# Side-chain replacements in a nanobody directed against TusB

The target was the sulfurtransferase complex subunit TusB from Methylococcus.

Target sequence: MSVLHLVNASPFESAALSRCLARAGEGDAVLLLENGVYGALAGCRFSDEVAAAATRLDIRVLAPDLDARGLCASNLLQSLDRVGYDGFVELAVRHELSLTWT

Starting nanobody, numbered sequentially along the chain: QVQLQESGGGLVQPGGSLRLSCAASGLRVSFHTLSWVRQAPGEGREWVSDIRWSGSSTFYADSVKGRFTIARDNVKNTLYLLMDSLKSDDTAVYYCARRLYYDPNTRSDLEHWGQGTQVTVSS

The two are predicted to dock like this:
């Protein structure tokens, strides 16, 4: 059973990202969206945890939500790719279940 | 630290074949959209091929379609460019790179360029 994990809360305000990373397994994907896109920042207290998780999990960040918040590539973790809405759809159809973490 | 390292270039006769390799560290080739780009002497960079992170969809420039094949090996964490029916016009330095963002309406810049590998097709 493959799961698409949707993290929509900021790691500055919620343990959602940390809880998600602890539960996500092989074959799952993690998409950071809405305020969850702050989890893609480099140089923060959570950044090493996210970078380490990206070596074992497919972690992506929704580009429209980055753009809406004025976040640019210079301050983001290099190990995470961005996707647009078409990439979100591709993730959704490739996984049997989705879970949202707030 | 993301790093991409090209190898496998060399001197080959027209009609010959080569396989270029791009070894990745700091990322998984299966998780990313990866590209081959080439630069001939005195020319700008020319996009050659993409392989998408999802579904392994592949795309090629018209100049190489039918002759080149992009592929990846997830166990070795390596991207390949299989080049057949080489022509003198294929002489260039070949680079692999990573697209951080791909969208039907917007194509991001390529990042994490390797140092390149020289392919020379001599007549």
């Amino acid at each position: 059973m493959s799961v698409l994990h949707l993290v929509n809360a900021s790691p500055f305000e919620s343990a959602a990202l940390s809880r998600c990373l602890a539960r996500a397994g092989e074959g799952d994907a993690v998409l950071l969206l809405e305020n969850g896109v702050y989890g893609a920042l480099a140089g923060c207290r959570f950044s090493d945890e996210v970078a380490a998780a990206a070596t074992r999990l497919d972690i992506r960040v929704l580009a429209p939500d980055l753009d809406a918040r004025g976040l640019c590539a210079s301050n983001l973790l290099q190990s995470l790719d961005r996707v647009g809405y078409d990439g979100f759809v591709e993730l959704a159809v490739r996984h049997e279940l989705s879970l949202t973490w707030t | 630290q993301v790093q991409l390292q090209e190898s496998g270039g060399g001197l080959v006769q027209p009609g010959g074949s080569l396989r270029l390799s791009c070894a990745a560290s700091g990322l998984r080739v299966s998780f990313h959209t990866l590209s081959w780009v080439r630069q001939a002497p005195g020319e700008g960079r020319e996009w050659v091929s993409d392989i998408r992170w999802s579904g392994s969809s592949t795309f090629y420039a018209d100049s190489v379609k039918g002759r080149f094949t992009i592929a990846r090996d997830n166990v070795k964490n390596t991207l390949y460019l299989l080049m057949d029916s080489l022509k003198s016009d294929d002489t260039a330095v070949y680079y692999c790179a990573r697209r951080l963002y791909y969208d039907p309406n917007t194509r991001s810049d390529l990042e994490h360029w390797g140092q390149g590998t020289q392919v020379t097709v001599s007549s």

All structures and changes in binding described here were predicted, not measured.

## CDR1 and the start of CDR3

Given F31L/H32R, the variant was expected to fall short of the starting design in binding the target. In CDR1, F31 had rested against target L57 and D58 and formed a backbone hydrogen bond to R60, while H32 had hydrogen-bonded to target D81. The variant could not be placed reliably, so its contacts were unknown and neither replacement could be blamed alone.

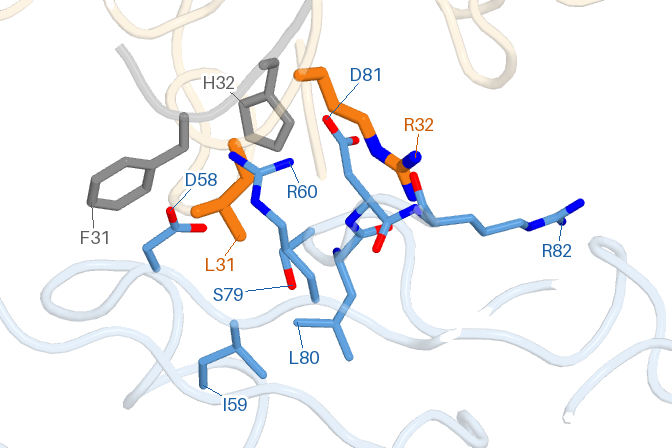
F31L/H32R overlaid on the earlier pose near target D58, R60 and D81, with old side chains in gray, new ones in orange and target residues in blue. Only one of the repeated predictions is pictured each time, with dashes for its possible hydrogen bonds; only those that persist from model to model count as bonds in the text.

What R98F did, in essence, was leave predicted binding as it was, and the starting design remained the current lead. This CDR3 arginine had formed a salt bridge with target D81 and hydrogen bonds to the backbone of Q78 and L80. Phenylalanine could do neither and found no stable partner. The nanobody adopted a different pose, however, so the tie did not show that those bonds were dispensable in the original one.

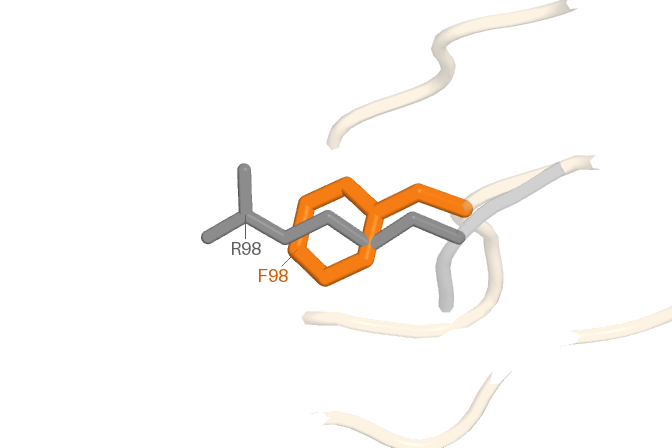
R98F, with the old binder overlaid on the new pose and no target residue near enough to draw.

Following F31S/L100V, the complex showed impaired binding in the prediction and had no dependable pose. Serine removed the ring that had lain against target L57 and D58. L100 had paired its backbone with that of target R82, which valine could in principle also do. The missing ring was thus a plausible cause, though not an isolated one.

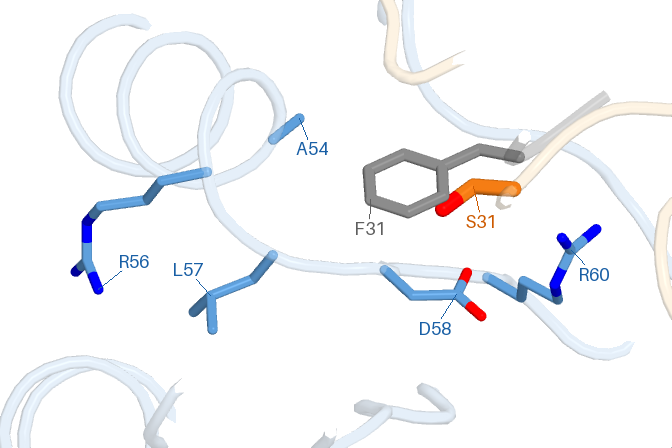
F31S beside target R56, L57, D58 and R60.

G26T/R28K was likely, relative to the current lead, detrimental to binding. In CDR1, G26 had only grazed target S79, and R28 had only grazed target T55. Such light contacts did not explain the decline, and the variant gave no trustworthy pose to examine.

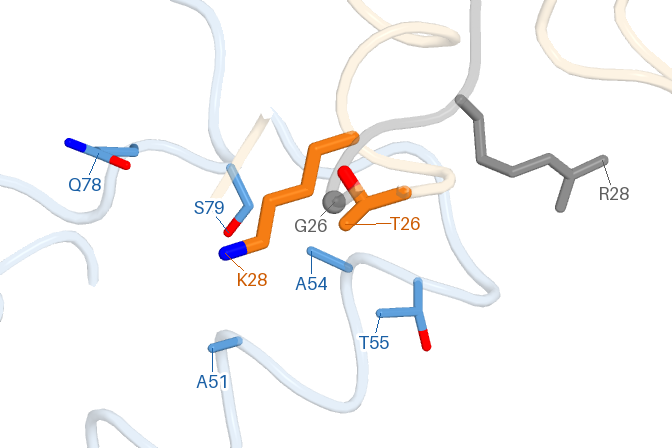
G26T/R28K overlaid on the earlier pose near target T55, Q78 and S79.

Given H32Y, the variant was expected to surpass the starting design in binding, and it became the current lead. Tyrosine still lay against target D81 but hydrogen-bonded to the backbone of S79 instead, perhaps because of its longer reach. In CDR2, R52 and S56 gained contacts with target E90, and S54 with target R94. CDR3 gave up some contacts, including the backbone pairing of L100 with target R82, so the benefit may have reflected a wider adjustment of the interface.

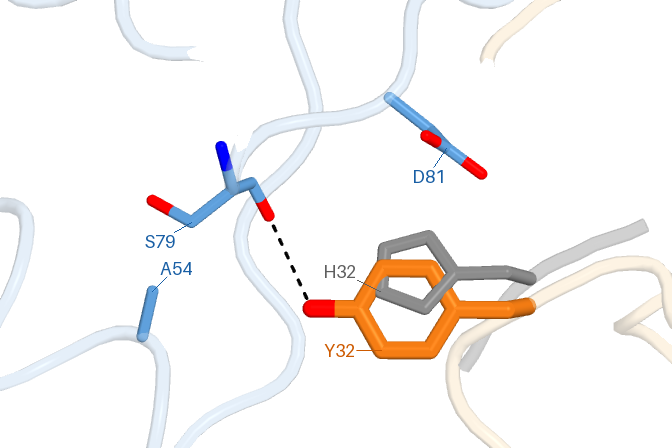
H32Y beside target A54, S79 and D81.

What Y32H/L100A/P104G did was boost predicted binding, and all three replacements were carried forward. The restored histidine again hydrogen-bonded to target D81. A100 recovered the backbone pairing with target R82, where leucine had been only brushing Q78 and D81. G104 lightly touched target D86, whereas proline had held no stable contact, and framework V2 settled against target Q78 and S79. Since histidine alone had ranked below tyrosine, the gain probably involved the smaller CDR3 residues, which may have let the loop fit more easily.

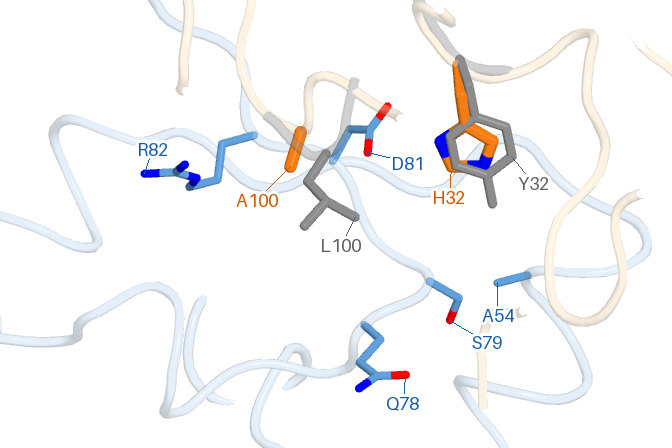
Y32H and L100A near target Q78, S79, D81 and R82.

## CDR2 and the CDR3 tyrosines

Following R28N/W53D, the modelled complex showed improved binding, and this variant became the current lead. N28 kept the contact with target T55 and added a hydrogen bond to its backbone. In CDR2, W53 had covered target R60, V83, G87, E90 and L91, and aspartate exchanged that packing for salt bridges with target R60 and R94. Binder S54 also moved its hydrogen bond from target E90 to R94. A carboxylate appeared to suit the two arginines despite the nearby negative charge of E90, although the two replacements were not tested separately.

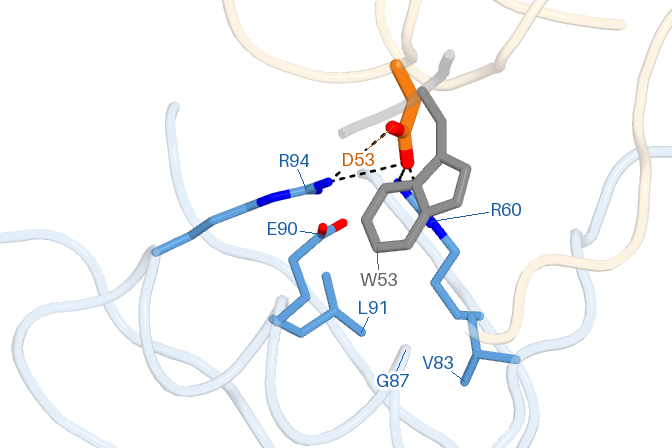
W53D among target R60, V83, E90 and R94.

Y102T was likely detrimental to binding, compared with the current lead. Y102 had paired with the backbone of target R82 and G84, lain against G87 and E90, and hydrogen-bonded to E90. Threonine retained the pairing with R82 and formed hydrogen bonds to target D81, but lost the rest. New contacts from binder D103 to target D86 and G87 evidently did not compensate, which suggested that the position needed the reach and surface of a large side chain.

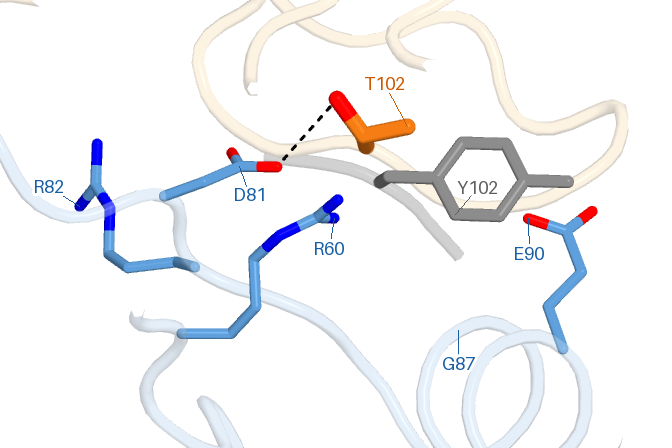
Y102T near target D81, R82, G87 and E90.

Given S54R/Y101K/Y102V, the variant was expected to bind less well than the current lead. R54 formed a salt bridge with target D58, but placed a positive charge near target R94, to which serine had hydrogen-bonded. Y101 had nestled against target A63, R82 and V83, whereas lysine scarcely reached R82. Of the contacts made by Y102, valine kept only the backbone pairing with target R82. Both charge repulsion and the loss of the rings may have contributed.

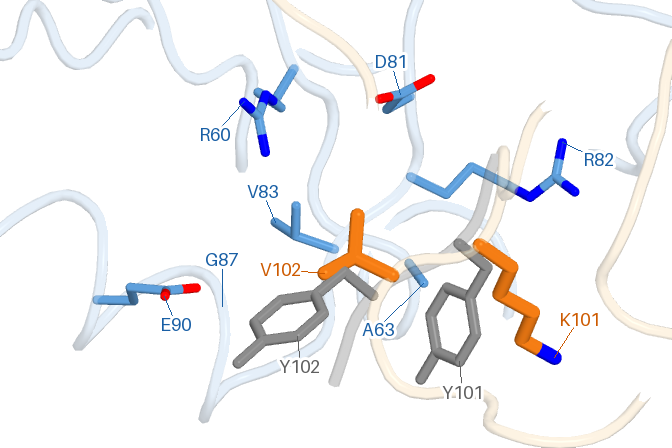
Y101K and Y102V near target A63, R82, V83 and E90.

S54D essentially left computed binding as it was, and serine was retained. Serine had touched target R94 and hydrogen-bonded to it, while aspartate made only glancing contact. Placing an acid near this arginine was therefore not enough to produce a salt bridge in the model.

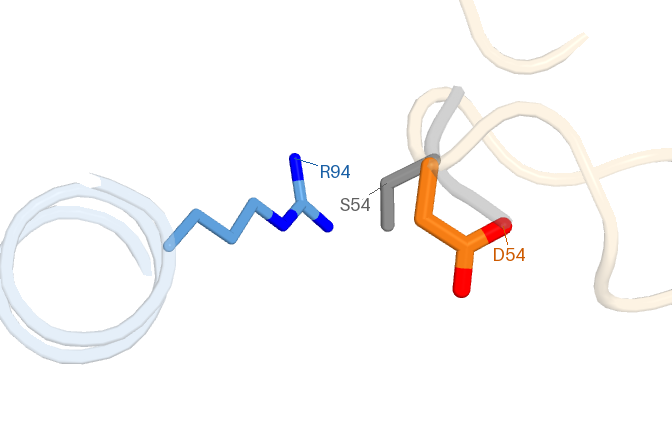
S54D beside target R94.

Following N28R/Y101E, the complex showed weaker predicted binding. Arginine still touched target T55 but lost the hydrogen bond to its backbone. E101 formed a salt bridge with target R82 yet gave up A63 and V83, and the neighbouring binder Y102 no longer lay against target G87 and E90. The new charge pair seemed a poor exchange for broad aromatic contact, though the reversion at position 28 may have shared the cost.

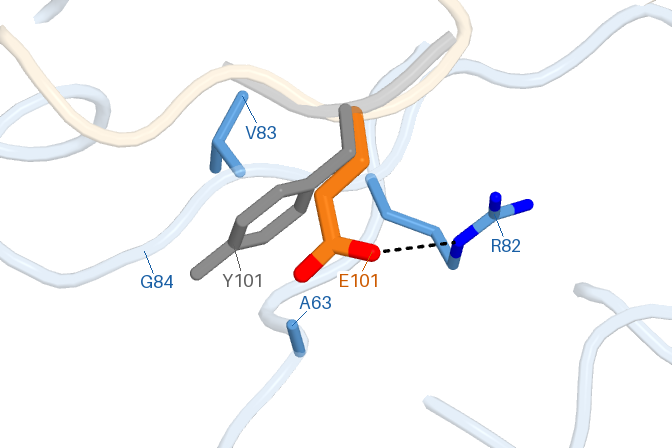
Y101E beside target A63, R82, V83 and G84.

R52Y/R99K was likely beneficial for binding, and the variant took over as the current lead. R52 had formed a salt bridge with target E90 while lying near the like-charged R94, and tyrosine made no lasting contact at all. K99, like the arginine before it, only skimmed target D81. Meanwhile binder Y102 turned from target G87 and E90 to lie against D81 and V83, with a hydrogen bond to D81. The gain was plausibly indirect, arising from relieved repulsion or the repositioned Y102, and could not be assigned to either replacement.

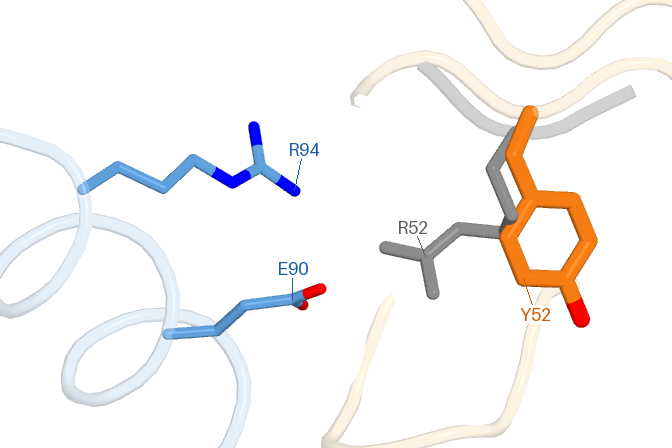
R52Y near target E90 and R94.

## The body of CDR3 and its CDR1 flank

What G104P did was sharply reduce predicted binding. Glycine had only brushed target D86, G87 and E90, and proline held no stable contact. Further along the loop, Y101 gained a backbone hydrogen bond to target R82, but A100 lost its pairing with that residue and Y102 lost its hydrogen bond to target D81. Because proline restricts backbone angles, the result suggested that glycine mattered through the loop shape it allowed.

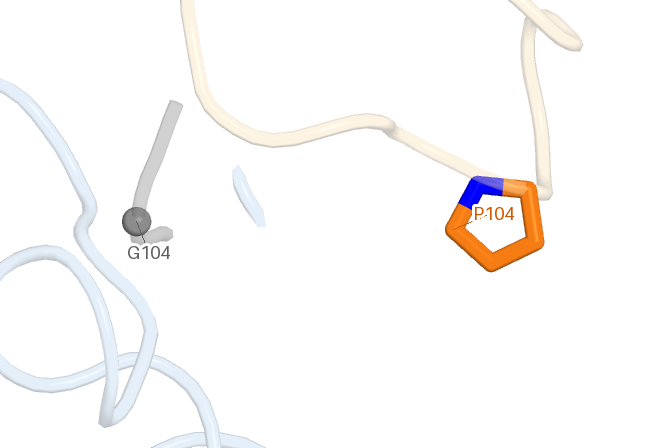
G104P, with the old binder overlaid on the new pose and no target residue within drawing distance.

Following N28D/F31M/G104N, the modelled complex showed severely impaired binding. N28 had hydrogen-bonded to the backbone of target T55, F31 had lain across target R56, L57 and D58, and G104 had made only faint contacts. No reliable pose emerged. The loss of an amide donor, of a flat ring or of glycine's flexibility could each have contributed.

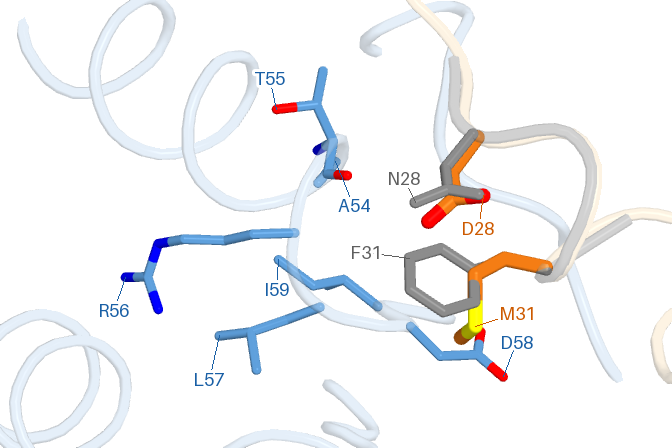
N28D and F31M overlaid on the earlier pose near target T55, R56, L57 and D58.

F31Y/Y102V/D103N was likely, relative to the current lead, highly detrimental to binding. It added a hydroxyl to the ring facing target R56 to D58 and removed the ring that had met target R60, D81 and V83. It also neutralized D103, which had hydrogen-bonded to the backbone of target Y85, D86 and G87. These residues began a helix, where exposed backbone amides generally favor a carboxylate. With the variant's placement uncertain, the three effects could not be separated.

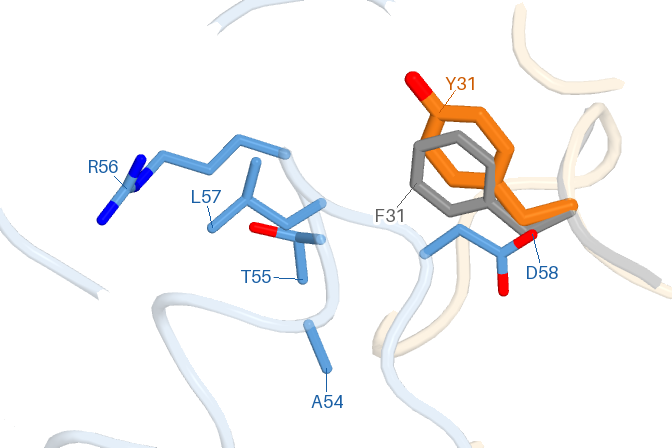
F31Y overlaid on the earlier pose near target R56, L57 and D58.

Given R98Y/D103H, the variant was expected to fall far short of the current lead in binding. R98 had engaged target Q78 to D81 through hydrogen bonds, packing and a salt bridge, while D103 had held the start of the target helix at Y85 to G87. Neither new ring was likely to reproduce these interactions, although no dependable pose was available to check. Because R98F had been tolerated in the starting design, the loss could not simply be attributed to position 98.

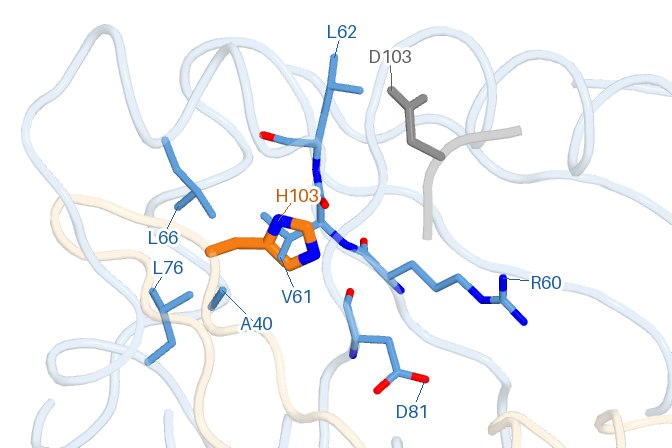
D103H overlaid on the earlier pose, with target R60, V61, L62 and D81 among the residues drawn.

The effect of K99R/Y101I was to reduce computed binding greatly. Position 99 remained at the fringe of target D81 with either side chain. Y101 had spread over target A63, R82, V83 and G84, whereas isoleucine met only R82, and binder Y102 lost its contacts with target D81 and V83. The contacts pointed toward position 101, where hydrophobic character alone seemed no substitute for the ring, but that replacement was not isolated.

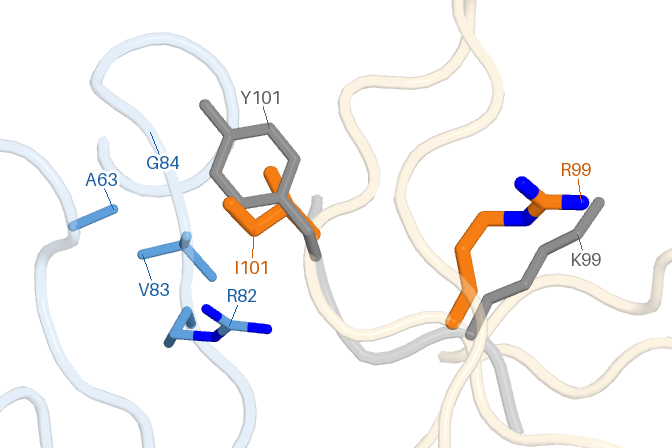
K99R/Y101I near target A63, R82, V83 and G84.

Following Y101E/R107P, the complex showed much poorer predicted binding. Glutamate gave up the broad packing of tyrosine and this time merely grazed target R82 and V83, without a salt bridge. Proline removed the salt bridge between R107 and target E90 and made no lasting contact of its own, and binder D53 lost its bridge to target R94. Any relief from removing the positive charge of R107 near R94 was apparently outweighed.

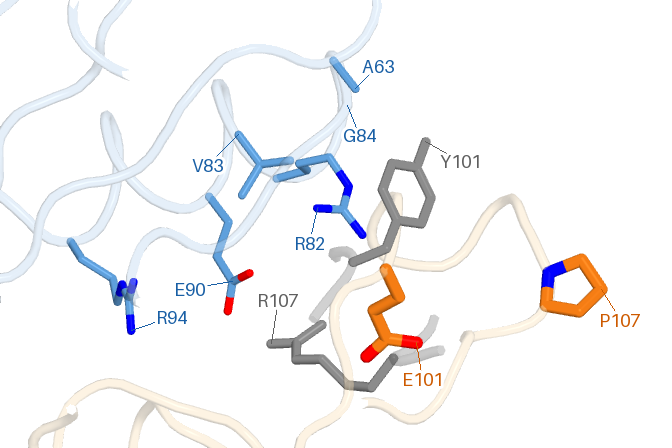
Y101E/R107P near target A63, R82, V83, E90 and R94.

## The interface favored by the predictions

The best design overall was the lead established by R52Y/R99K. It differed from the starting nanobody by R28N/R52Y/W53D/R99K/L100A/P104G, was predicted to bind far better, and had a confidently modelled interface.

Final sequence: QVQLQESGGGLVQPGGSLRLSCAASGLNVSFHTLSWVRQAPGEGREWVSDIYDSGSSTFYADSVKGRFTIARDNVKNTLYLLMDSLKSDDTAVYYCARKAYYDGNTRSDLEHWGQGTQVTVSS

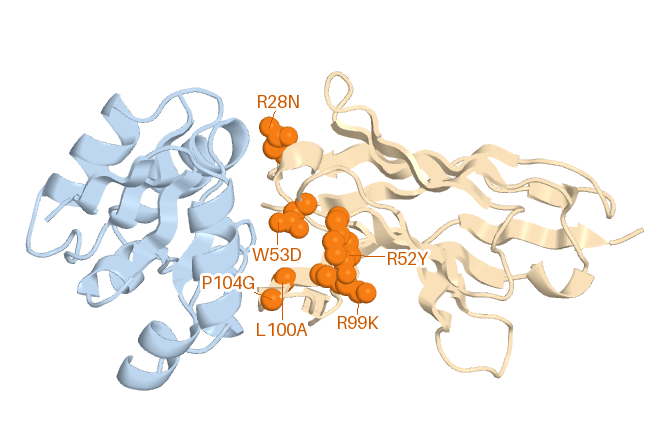
The whole final complex, with the target in pale blue, the binder in pale orange and side chains that differ from the start as orange spheres.

The predictions favored a CDR3 that ran along the target strand from R82 to G84, paired to its backbone through A100 and Y102. Tyrosine was preferred at binder positions 101 and 102, and glycine at 104, with single replacements supporting the latter two. Charged residues surrounded this core: R98 met target D81, D103 bonded to the start of the helix at target Y85, R107 met target E90, and D109 met target R82.

On the flanks, the favored design used N28 to bond to the backbone of target T55, F31 to cover target R56 to D58, and H32 to bond to target D81, although tyrosine also served at position 32. Framework V2 rested on target Q78 and S79. In CDR2, an acid at position 53 bridged target R60 and R94, beside a small polar residue at 54 and an uncharged one at 52.

The predictions argued against proline at position 104 and against smaller or charged substitutes for the two CDR3 tyrosines. Variants that replaced F31 or D103, or put arginine at position 54, also fared poorly, although those warnings rested on combined replacements.